A protein surface made mostly of loops, with charged side chains beside nonpolar ones and exposed backbone, poses an awkward chemical problem. A binder must cover the greasy patches while finding partners for the polar groups it takes away from water. Here that surface belongs to phosphoribosylglycinamide formyltransferase, and the binder is an antibody Fv. All structures and binding outcomes below are computed predictions, with no measurement behind them.

Target sequence: MSLRVAILLSGSGSNMAALADSMTGLHPARPCLVLSNVPGAGGLERAAERDIPTATVDHRPFKGDRAAFEAALQDRLVEAAPDLVCLAGFIRILTAPFIASWEGRMLNIHPSLLPKYRGLDTHARALAAGDIEAGCTVHEVTAELDDGPILGQARVPIRPGDTPDSLAARVLKAEHELYPSVLRRVAEGERSPLLLG

Starting design: VH: QVQLQQSGPELVRPGVSVKISCKGSGHTSRYSEMHWVRQSHVKSLEWIGVIHIFVEVTNYNQRFKGKATMTVDKSSSTAYLELARLTSEDSAIYYCSRIETDGDVAMEYWGQGTTLTVSS VL: DIMLTQSPLSLPVSLGDQASISCRSSQGLTLSSGVTPLEWYLQKPGQSPKLLIYKVSNRFSGVPDRFSGSGSGTDFILKISRVEAEDLGVYYCFQPLQTQLTFGGGTKLEIK

Folding the sequences together gives this model.
Amino acid sequence: MSLRVAILLSGSGSNMAALADSMTGLHPARPCLVLSNVPGAGGLERAAERDIPTATVDHRPFKGDRAAFEAALQDRLVEAAPDLVCLAGFIRILTAPFIASWEGRMLNIHPSLLPKYRGLDTHARALAAGDIEAGCTVHEVTAELDDGPILGQARVPIRPGDTPDSLAARVLKAEHELYPSVLRRVAEGERSPLLLG
Amino acid sequence: QVQLQQSGPELVRPGVSVKISCKGSGHTSRYSEMHWVRQSHVKSLEWIGVIHIFVEVTNYNQRFKGKATMTVDKSSSTAYLELARLTSEDSAIYYCSRIETDGDVAMEYWGQGTTLTVSS
Amino acid sequence: DIMLTQSPLSLPVSLGDQASISCRSSQGLTLSSGVTPLEWYLQKPGQSPKLLIYKVSNRFSGVPDRFSGSGSGTDFILKISRVEAEDLGVYYCFQPLQTQLTFGGGTKLEIK
Repeated sequence: MSLRVAILLSGSGSNMAALADSMTGLHPARPCLVLSNVPGAGGLERAAERDIPTATVDHRPFKGDRAAFEAALQDRLVEAAPDLVCLAGFIRILTAPFIASWEGRMLNIHPSLLPKYRGLDTHARALAAGDIEAGCTVHEVTAELDDGPILGQARVPIRPGDTPDSLAARVLKAEHELYPSVLRRVAEGERSPLLLG
Repeated sequence: QVQLQQSGPELVRPGVSVKISCKGSGHTSRYSEMHWVRQSHVKSLEWIGVIHIFVEVTNYNQRFKGKATMTVDKSSSTAYLELARLTSEDSAIYYCSRIETDGDVAMEYWGQGTTLTVSS
Repeated sequence: DIMLTQSPLSLPVSLGDQASISCRSSQGLTLSSGVTPLEWYLQKPGQSPKLLIYKVSNRFSGVPDRFSGSGSGTDFILKISRVEAEDLGVYYCFQPLQTQLTFGGGTKLEIK
């Protein structure tokens, strides 16, 4: 049977759409849930349009009680019974106990050529540093922010006159190619890094 | 110390629009969300809406759809509330409020309030 | 919309008294997760509101333990075990359910 993939997001869901659209035909995986911590995130509607079950676990009522939020999140994940969890623009930083529950089964995409530019504002930081290339990285999630085994990277040129927004758009297009490619490889049992560009 | 600074009081005629700003000193986390609330002697506190700053997703109270527009400028950490077609019923103190979560600690911040007076 | 009705509207007290403030919801507030996200705020004179209690009974950071919240279903109570001068102001209950967020009408805690 196909691997069951849950996709977690907080925003528009463009990476979720790319992942979902790639999981067709004889693909070794299929989407089983799209979940957001933000009510009304665009990705929820995009998932519903694709007949993928959706869920919302609003983080707001929990304030700083991360454990209670993650328990609610875990309940929805366990109900869907995914084999693999893909973070695709999910903005909540997950605790070590939560990540341990999914050890080896949780992926993330980060908009930099890790280990460069962990954290936020990656495109602005790459431009300010005078870099000639940027890109994105798909990696396994560990307790260290943006610091797990690399499963793939895609390199993207930085062009004269780029702004953070223009660079972000170019990198996002590469993300839409990289993440589905890595997902297929992981679903086929391949964990060696895929390099594009 | 982190504080939210709102733009100053406004006295306006009916029918015009106004844009209230709310700016925080310090860094905005990826979890930042900005709520807008108004307070009048008639209806007391009313929630207007929330904008999730990093992903720019908005949720509006139905009563304020078409009246209120929330935006954010992430580069300046400034949130805006625009109010259209003002009437005397829109006279109130308008507050912004932000919850920041950093690890297991949550911090709540409120602006000082912006008094809006719409002449009758 | 979910209506939150507070009582009393005004609660005169002496310093050191126990105070109780009621909030009734027009419908149950429990999310599918089992969490009931009822909150309490205090607005002191001339100040912005401040969060006191979330999830019915959890005190927010820095809130003294003389504040306690309780309740279930549609009926909720905020208690102050020993009122201090700094506790005077208007108390609001609040519900942050996904579709529409609403405040109660307020209860003014004031000196007799």

Numbering runs sequentially along each chain, without an antibody numbering scheme. Each variant is built on the best design so far, and its substitutions carry forward only if it scores above that design.

## Variant 1: light-chain 33

Light-chain S33L scores below the starting design. The serine, in CDR-L1, only grazes target F62 and A72, while the leucine rests against A72. That nonpolar contact looks reasonable and does not explain the drop, though leucine may be too exposed here to repay the loss of a well-hydrated serine.

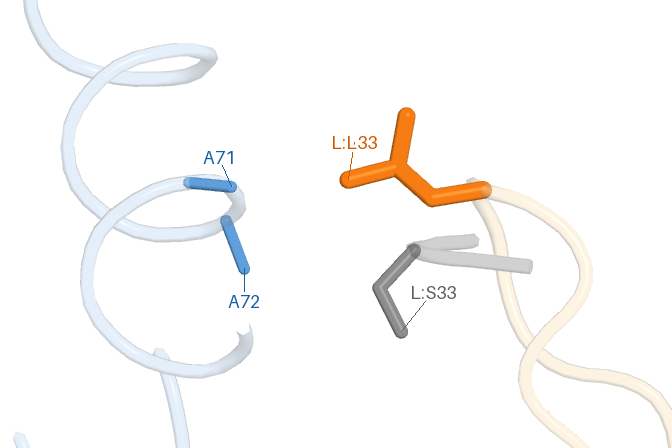
Light-chain S33L near target A71 and A72, with the old side chain gray, the new one orange and target residues blue. Throughout, dashed lines are the polar contacts of just the one model drawn; the text goes by what most predictions agree on, which may be fewer bonds.

## Variant 2: heavy-chain 52, light-chain 54

Heavy-chain H52V with light-chain Y54L also scores below the start. In CDR-H2, valine keeps the histidine's contact with target V38. The light-chain framework tyrosine lies against target K63, but leucine finds no lasting partner. Losing a ring against the lysine's hydrocarbon stem may outweigh gains elsewhere, including a backbone hydrogen bond from heavy-chain T101 to target R92.

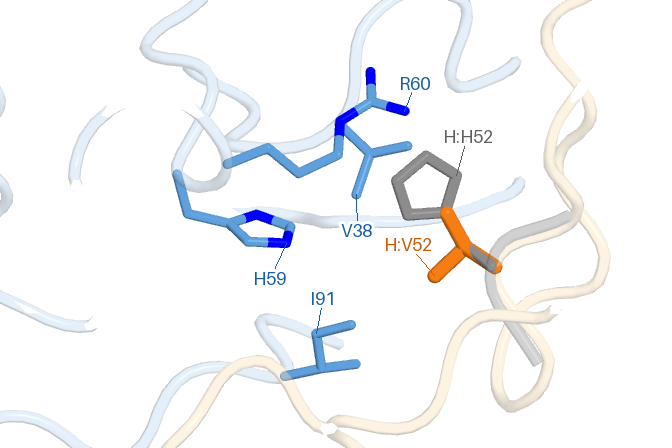
Heavy-chain H52V among target V38, H59, R60 and I91.

## Variant 3: heavy-chain 30 and 55, light-chain 54

Combining heavy-chain R30S and V55S with light-chain Y54F scores far below the start. The arginine normally covers target I91 and L120, the valine S10, G11 and I91, and the tyrosine K63. The prediction cannot place this variant reliably. Two small serines plausibly leave I91 uncovered, but no single substitution can be blamed.

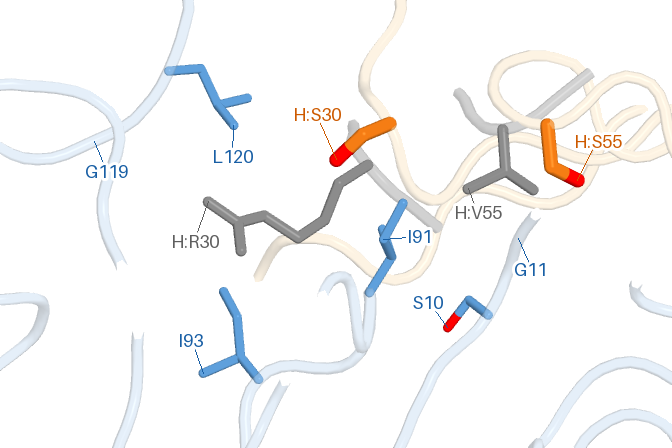
Heavy-chain R30S and V55S near target S10, G11, I91 and L120.

## Variant 4: heavy-chain 58 and 107

Heavy-chain T58P and M107E together score about level with the start, and neither is kept. Neither position holds a steady target contact before or after. Heavy-chain E33, V50 and H52 pick up contacts with target H59, R60 and I91, respectively, with no clear predicted benefit.

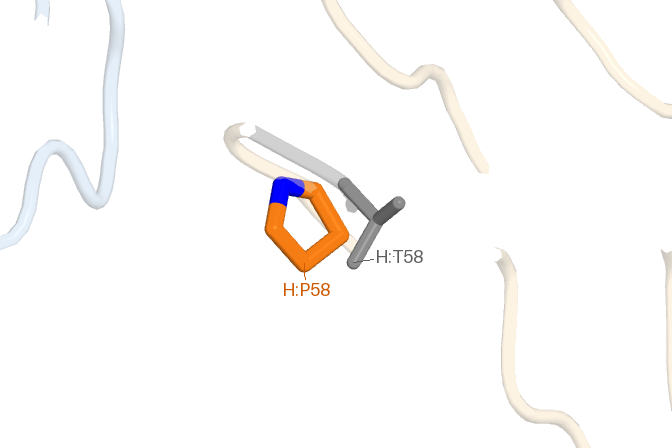
Heavy-chain T58P, with no target residue close enough to draw.

## Variant 5: heavy-chain 101, light-chain 32 and 33

With heavy-chain T101S and light-chain S32Y and S33D, the design scores far below the start. The CDR-H3 threonine only skims target K63, G64 and R92; light-chain S33 brushes target F62 and A72, and S32 has no regular partner. No dependable pose emerges. Such faint contacts explain little, although an acid may sit poorly beside F62 and A72.

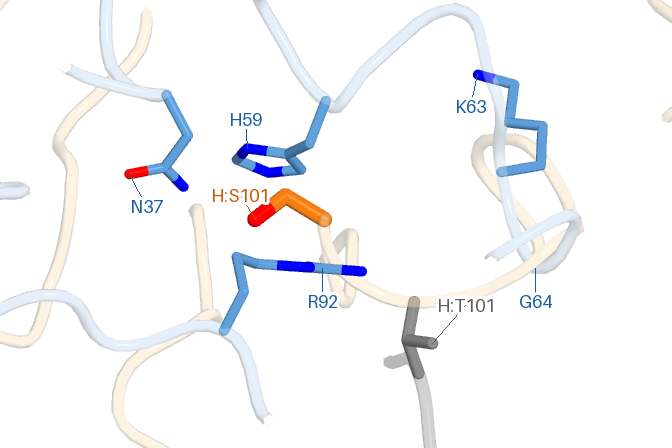
Heavy-chain T101S, overlaid on the earlier pose, near target K63, G64 and R92.

## Variant 6: light-chain 54 and 101

Light-chain Y54T plus L101P lands far below the start. Threonine loses the tyrosine's contact with target K63, while position 101 has no steady contact either way. The pose shifts: heavy-chain E33 leaves target R60, and light-chain V35 and P37 leave target F62 and P61. The missing ring could be responsible, as could proline distorting CDR-L3.

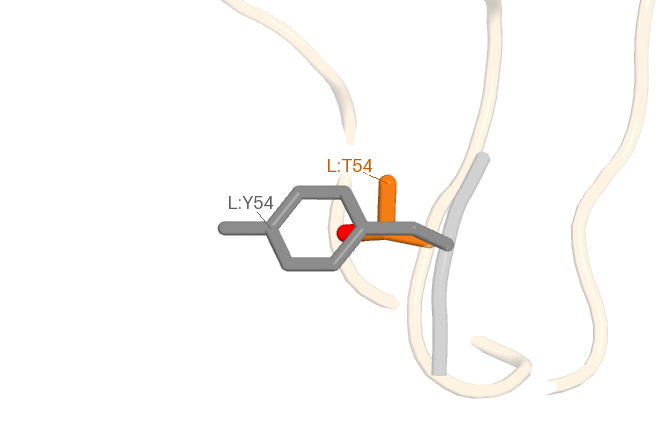
Light-chain Y54T, with the old binder overlaid on the new pose and no target residue close enough to draw.

## Variant 7: heavy-chain 33

On its own, heavy-chain E33Q scores far below the start. This CDR-H1 glutamate lies against target R60, and with glutamine the model finds no trustworthy pose. Because glutamine keeps nearly the same shape while removing the charge, the likely lesson is that the arginine needs a carboxylate nearby.

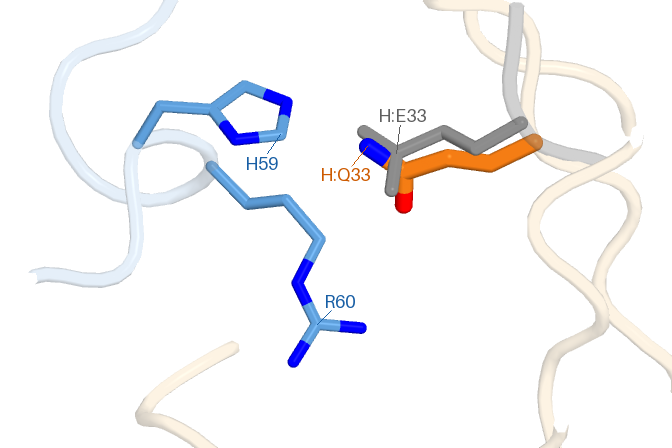
Heavy-chain E33Q beside target H59 and R60.

## Variant 8: heavy-chain 54 and 106

Heavy-chain F54N with A106I scores above the start and becomes the best design so far. Asparagine nearly gives up the phenylalanine's contact with target I91, but in CDR-H3 isoleucine extends the alanine's contact with K63 to G64. Heavy-chain T101 also gains a backbone hydrogen bond to target R92, and light-chain S33 settles against target F62. Fuller packing around K63 is a plausible cause, though the substitutions are not tested separately.

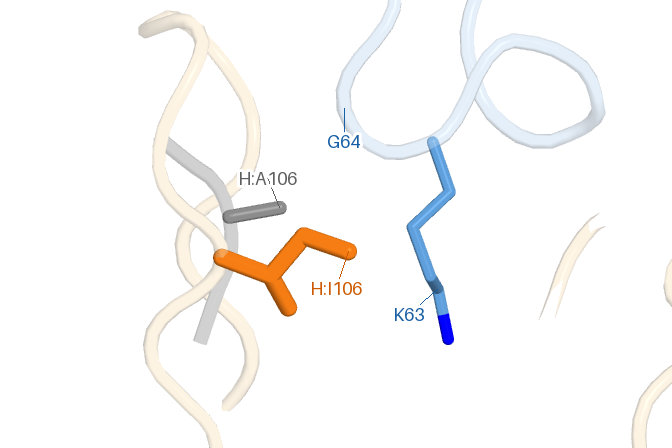
Heavy-chain A106I against target K63 and G64.

## Variant 9: heavy-chain 29 and 57, light-chain 33

Heavy-chain S29N and V57L, joined by light-chain S33D, score far below the best design so far. Beforehand, S29 just reaches target L120, V57 fits against target V38 and A41, and S33 meets target F62. Afterward, the binder's placement is uncertain. Leucine may crowd the valine's niche, but S33D, shared with variant 5, is also a suspect.

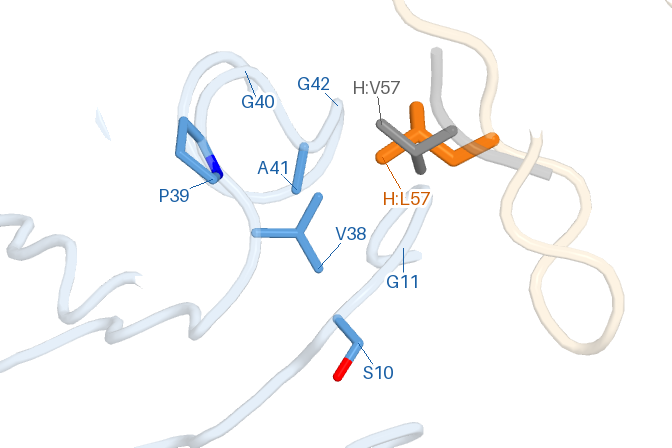
Heavy-chain V57L beside the target stretch from V38 to G42.

## Variant 10: light-chain 31, 54 and 96

The light-chain trio L31R, Y54L and P96K falls far below the best design so far. L31 covers target P61 and F62, Y54 lines K63, and P96 grazes P61. No convincing pose remains to inspect. Two added positive charges near a loop carrying R60 and K63 could be repelled, and the tyrosine ring is again missing.

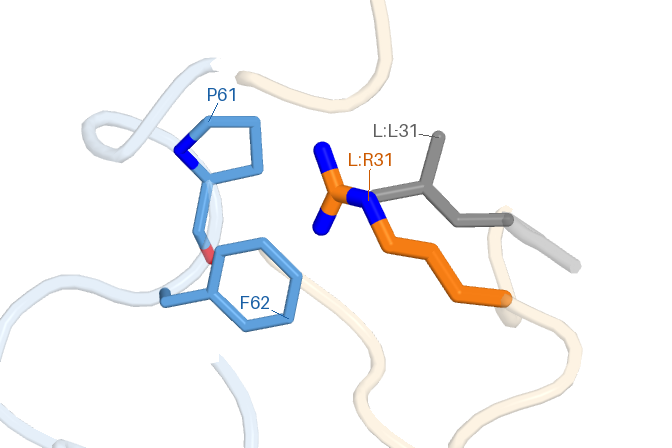
Light-chain L31R next to target P61 and F62.

## Variant 11: heavy-chain 33 and 103, light-chain 99

Heavy-chain E33M and G103P with light-chain T99P also score far below the best design so far. E33 hydrogen-bonds to target H59 and touches R60, G103 skims target G64 and R66, and T99 has no steady partner. The variant cannot be placed with confidence. Losing the carboxylate fits variant 7, although either proline might also bend its loop unfavorably.

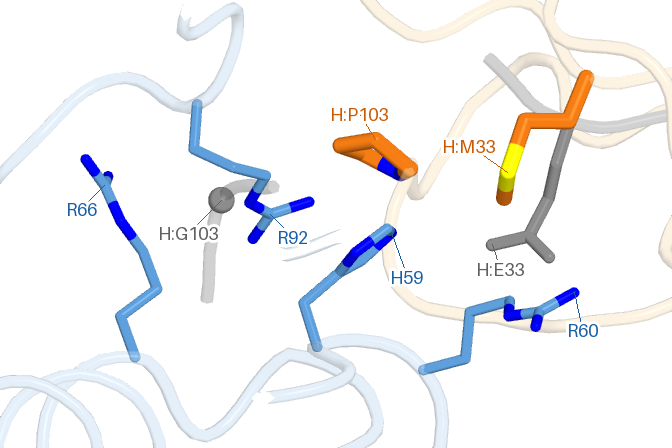
Heavy-chain E33M and G103P with target H59, R60, R66 and R92.

## Variant 12: light-chain 37, 97 and 101

Light-chain P37K, L97I and L101Y put the design far below the best design so far. Lysine keeps the proline's contact with target P61, hydrogen-bonds to its backbone and reaches F62. Isoleucine retreats from P61, while tyrosine turns a glancing contact with R60 into packing. However, light-chain S33 and V35 lose target F62, and light-chain E39 loses its packing against target K63. The new contacts apparently cannot replace the fit they disturb.

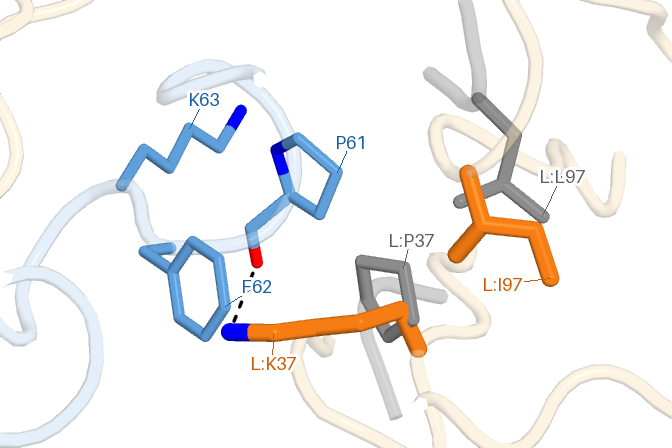
Light-chain P37K and L97I near target P61, F62 and K63.

## Variant 13: heavy-chain 101

Heavy-chain T101D scores above the best design so far and takes its place. Aspartate retains the threonine's contact with target K63 and its backbone hydrogen bond to R92, and adds a hydrogen bond to the G64 backbone. Nearby, heavy-chain G103 pairs backbone to backbone with target D65 and R66. A carboxylate is a good acceptor for a backbone NH and may anchor CDR-H3, evidently outweighing lost packing of heavy-chain R30 and Y31 on target I91 and light-chain E39 on target K63.

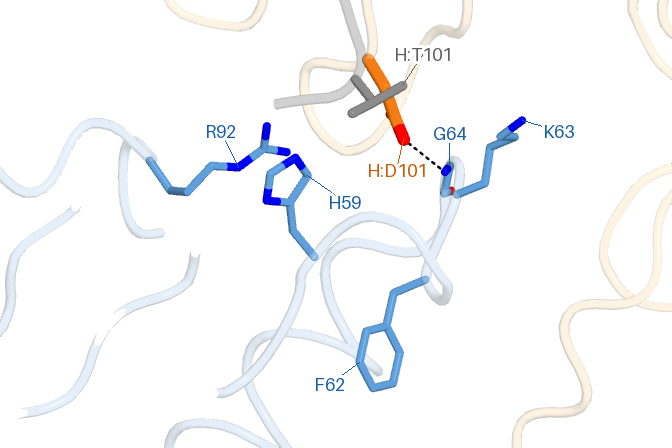
Heavy-chain T101D among target K63, G64 and R92.

## Variant 14: heavy-chain 59

The single substitution heavy-chain N59S scores below the best design so far. Both residues hydrogen-bond to the backbone of target P39, while contact with target G11 passes from heavy-chain V55 to V57. These small changes do not clearly explain the result; the shorter serine may tug CDR-H2 out of position to keep its bond.

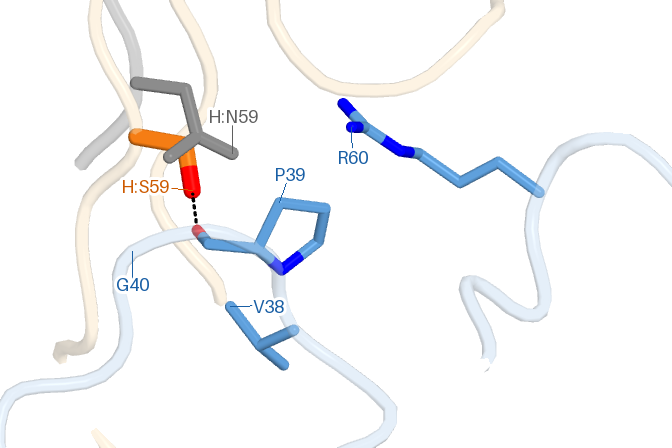
Heavy-chain N59S near target V38, P39, G40 and R60.

## Variant 15: heavy-chain 55, light-chain 37

Pairing heavy-chain V55S with light-chain P37Y scores far below the best design so far. The valine sits against target S10 and G11, and the proline against target P61, but the variant has no reliable pose. Serine offers less nonpolar surface, and tyrosine may be too bulky. Both positions also change in earlier low-scoring variants, never alone.

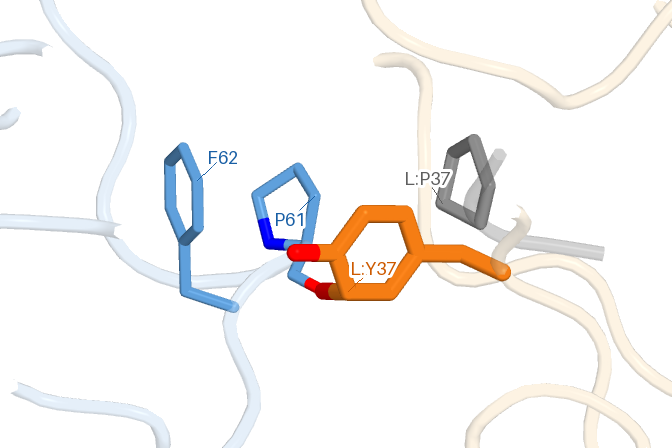
Light-chain P37Y beside target P61 and F62.

## Variant 16: heavy-chain 102, light-chain 54

Heavy-chain D102N and light-chain Y54E come in below the best design so far. The aspartate's faint contacts with target R66 and R92 disappear, and glutamate hardly reaches the K63 that tyrosine covers, though heavy-chain R30 regains target I91. An opposite charge seems a poor replacement for the ring, but neutralizing an acid near two arginines may contribute too.

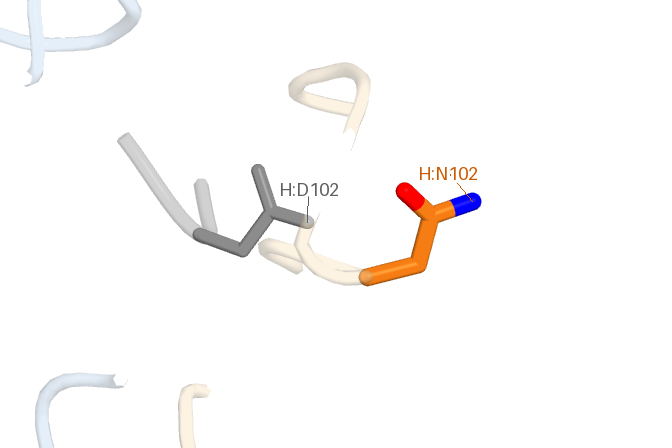
Heavy-chain D102N, with the old binder overlaid on the new pose and no target residue close enough to draw.

## Variant 17: heavy-chain 54 and 58, light-chain 96

Heavy-chain N54F and T58P with light-chain P96I score above the best design so far, and all are kept. The restored phenylalanine covers target I91 and L120, which asparagine only brushes. Position 58 still has no steady target contact. In CDR-L3, isoleucine presses against target R60 and P61, where proline merely grazes P61. Heavy-chain E33 gains a salt bridge to R60, and heavy-chain V50 and H52 meet R60 and I91, respectively, while light-chain Q98 loses its backbone hydrogen bond to R60. Better nonpolar coverage probably helps, but the credit cannot be divided.

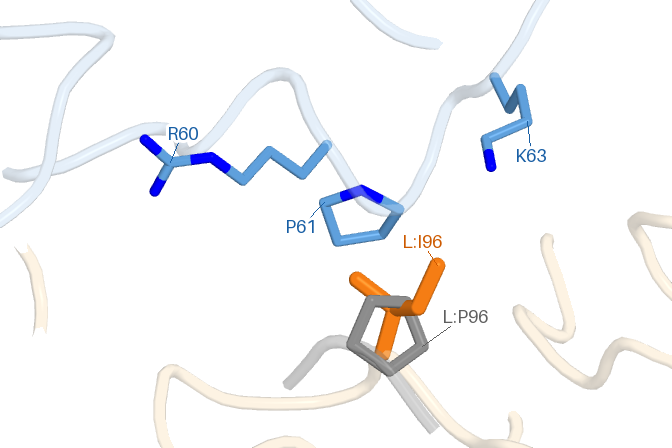
Light-chain P96I near target R60, P61 and K63.

## What the target wants

Variant 17 is the best overall and scores far above the start, with a confidently predicted interface. It carries heavy-chain T58P, T101D and A106I and light-chain P96I.

Final design: VH: QVQLQQSGPELVRPGVSVKISCKGSGHTSRYSEMHWVRQSHVKSLEWIGVIHIFVEVPNYNQRFKGKATMTVDKSSSTAYLELARLTSEDSAIYYCSRIEDDGDVIMEYWGQGTTLTVSS VL: DIMLTQSPLSLPVSLGDQASISCRSSQGLTLSSGVTPLEWYLQKPGQSPKLLIYKVSNRFSGVPDRFSGSGSGTDFILKISRVEAEDLGVYYCFQILQTQLTFGGGTKLEIK

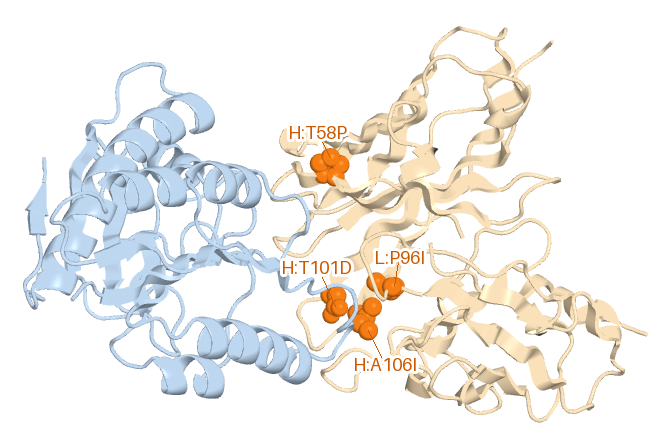
The whole final complex, with the target pale blue, the binder pale orange and side chains that differ from the start as orange spheres.

The predictions favor acids facing the target stretch from H59 to R66. The firmest evidence, from single substitutions, is for heavy-chain E33 beside R60 and heavy-chain D101 at the G64 backbone. Heavy-chain D104 and light-chain E39 and K55 complete the modelled charge pairing with target R66, K63 and D65, respectively. At target P39, asparagine is preferred to serine at heavy-chain 59.

Around these polar anchors, the predictions favor close nonpolar packing, though that evidence comes from combined substitutions. Heavy-chain I106 and light-chain Y54 flank target K63, and light-chain L31, V35, P37 and I96 cover target R60 to F62. Heavy-chain R30, F54 and V55 gather around target I91, with heavy-chain V57 against V38 and A41.

The modelled results argue against neutralizing heavy-chain E33 or placing leucine at light-chain 33. More tentatively, they discourage aspartate at that light-chain position, serine at heavy-chain 55, replacing light-chain Y54, and adding positive charge near target P61.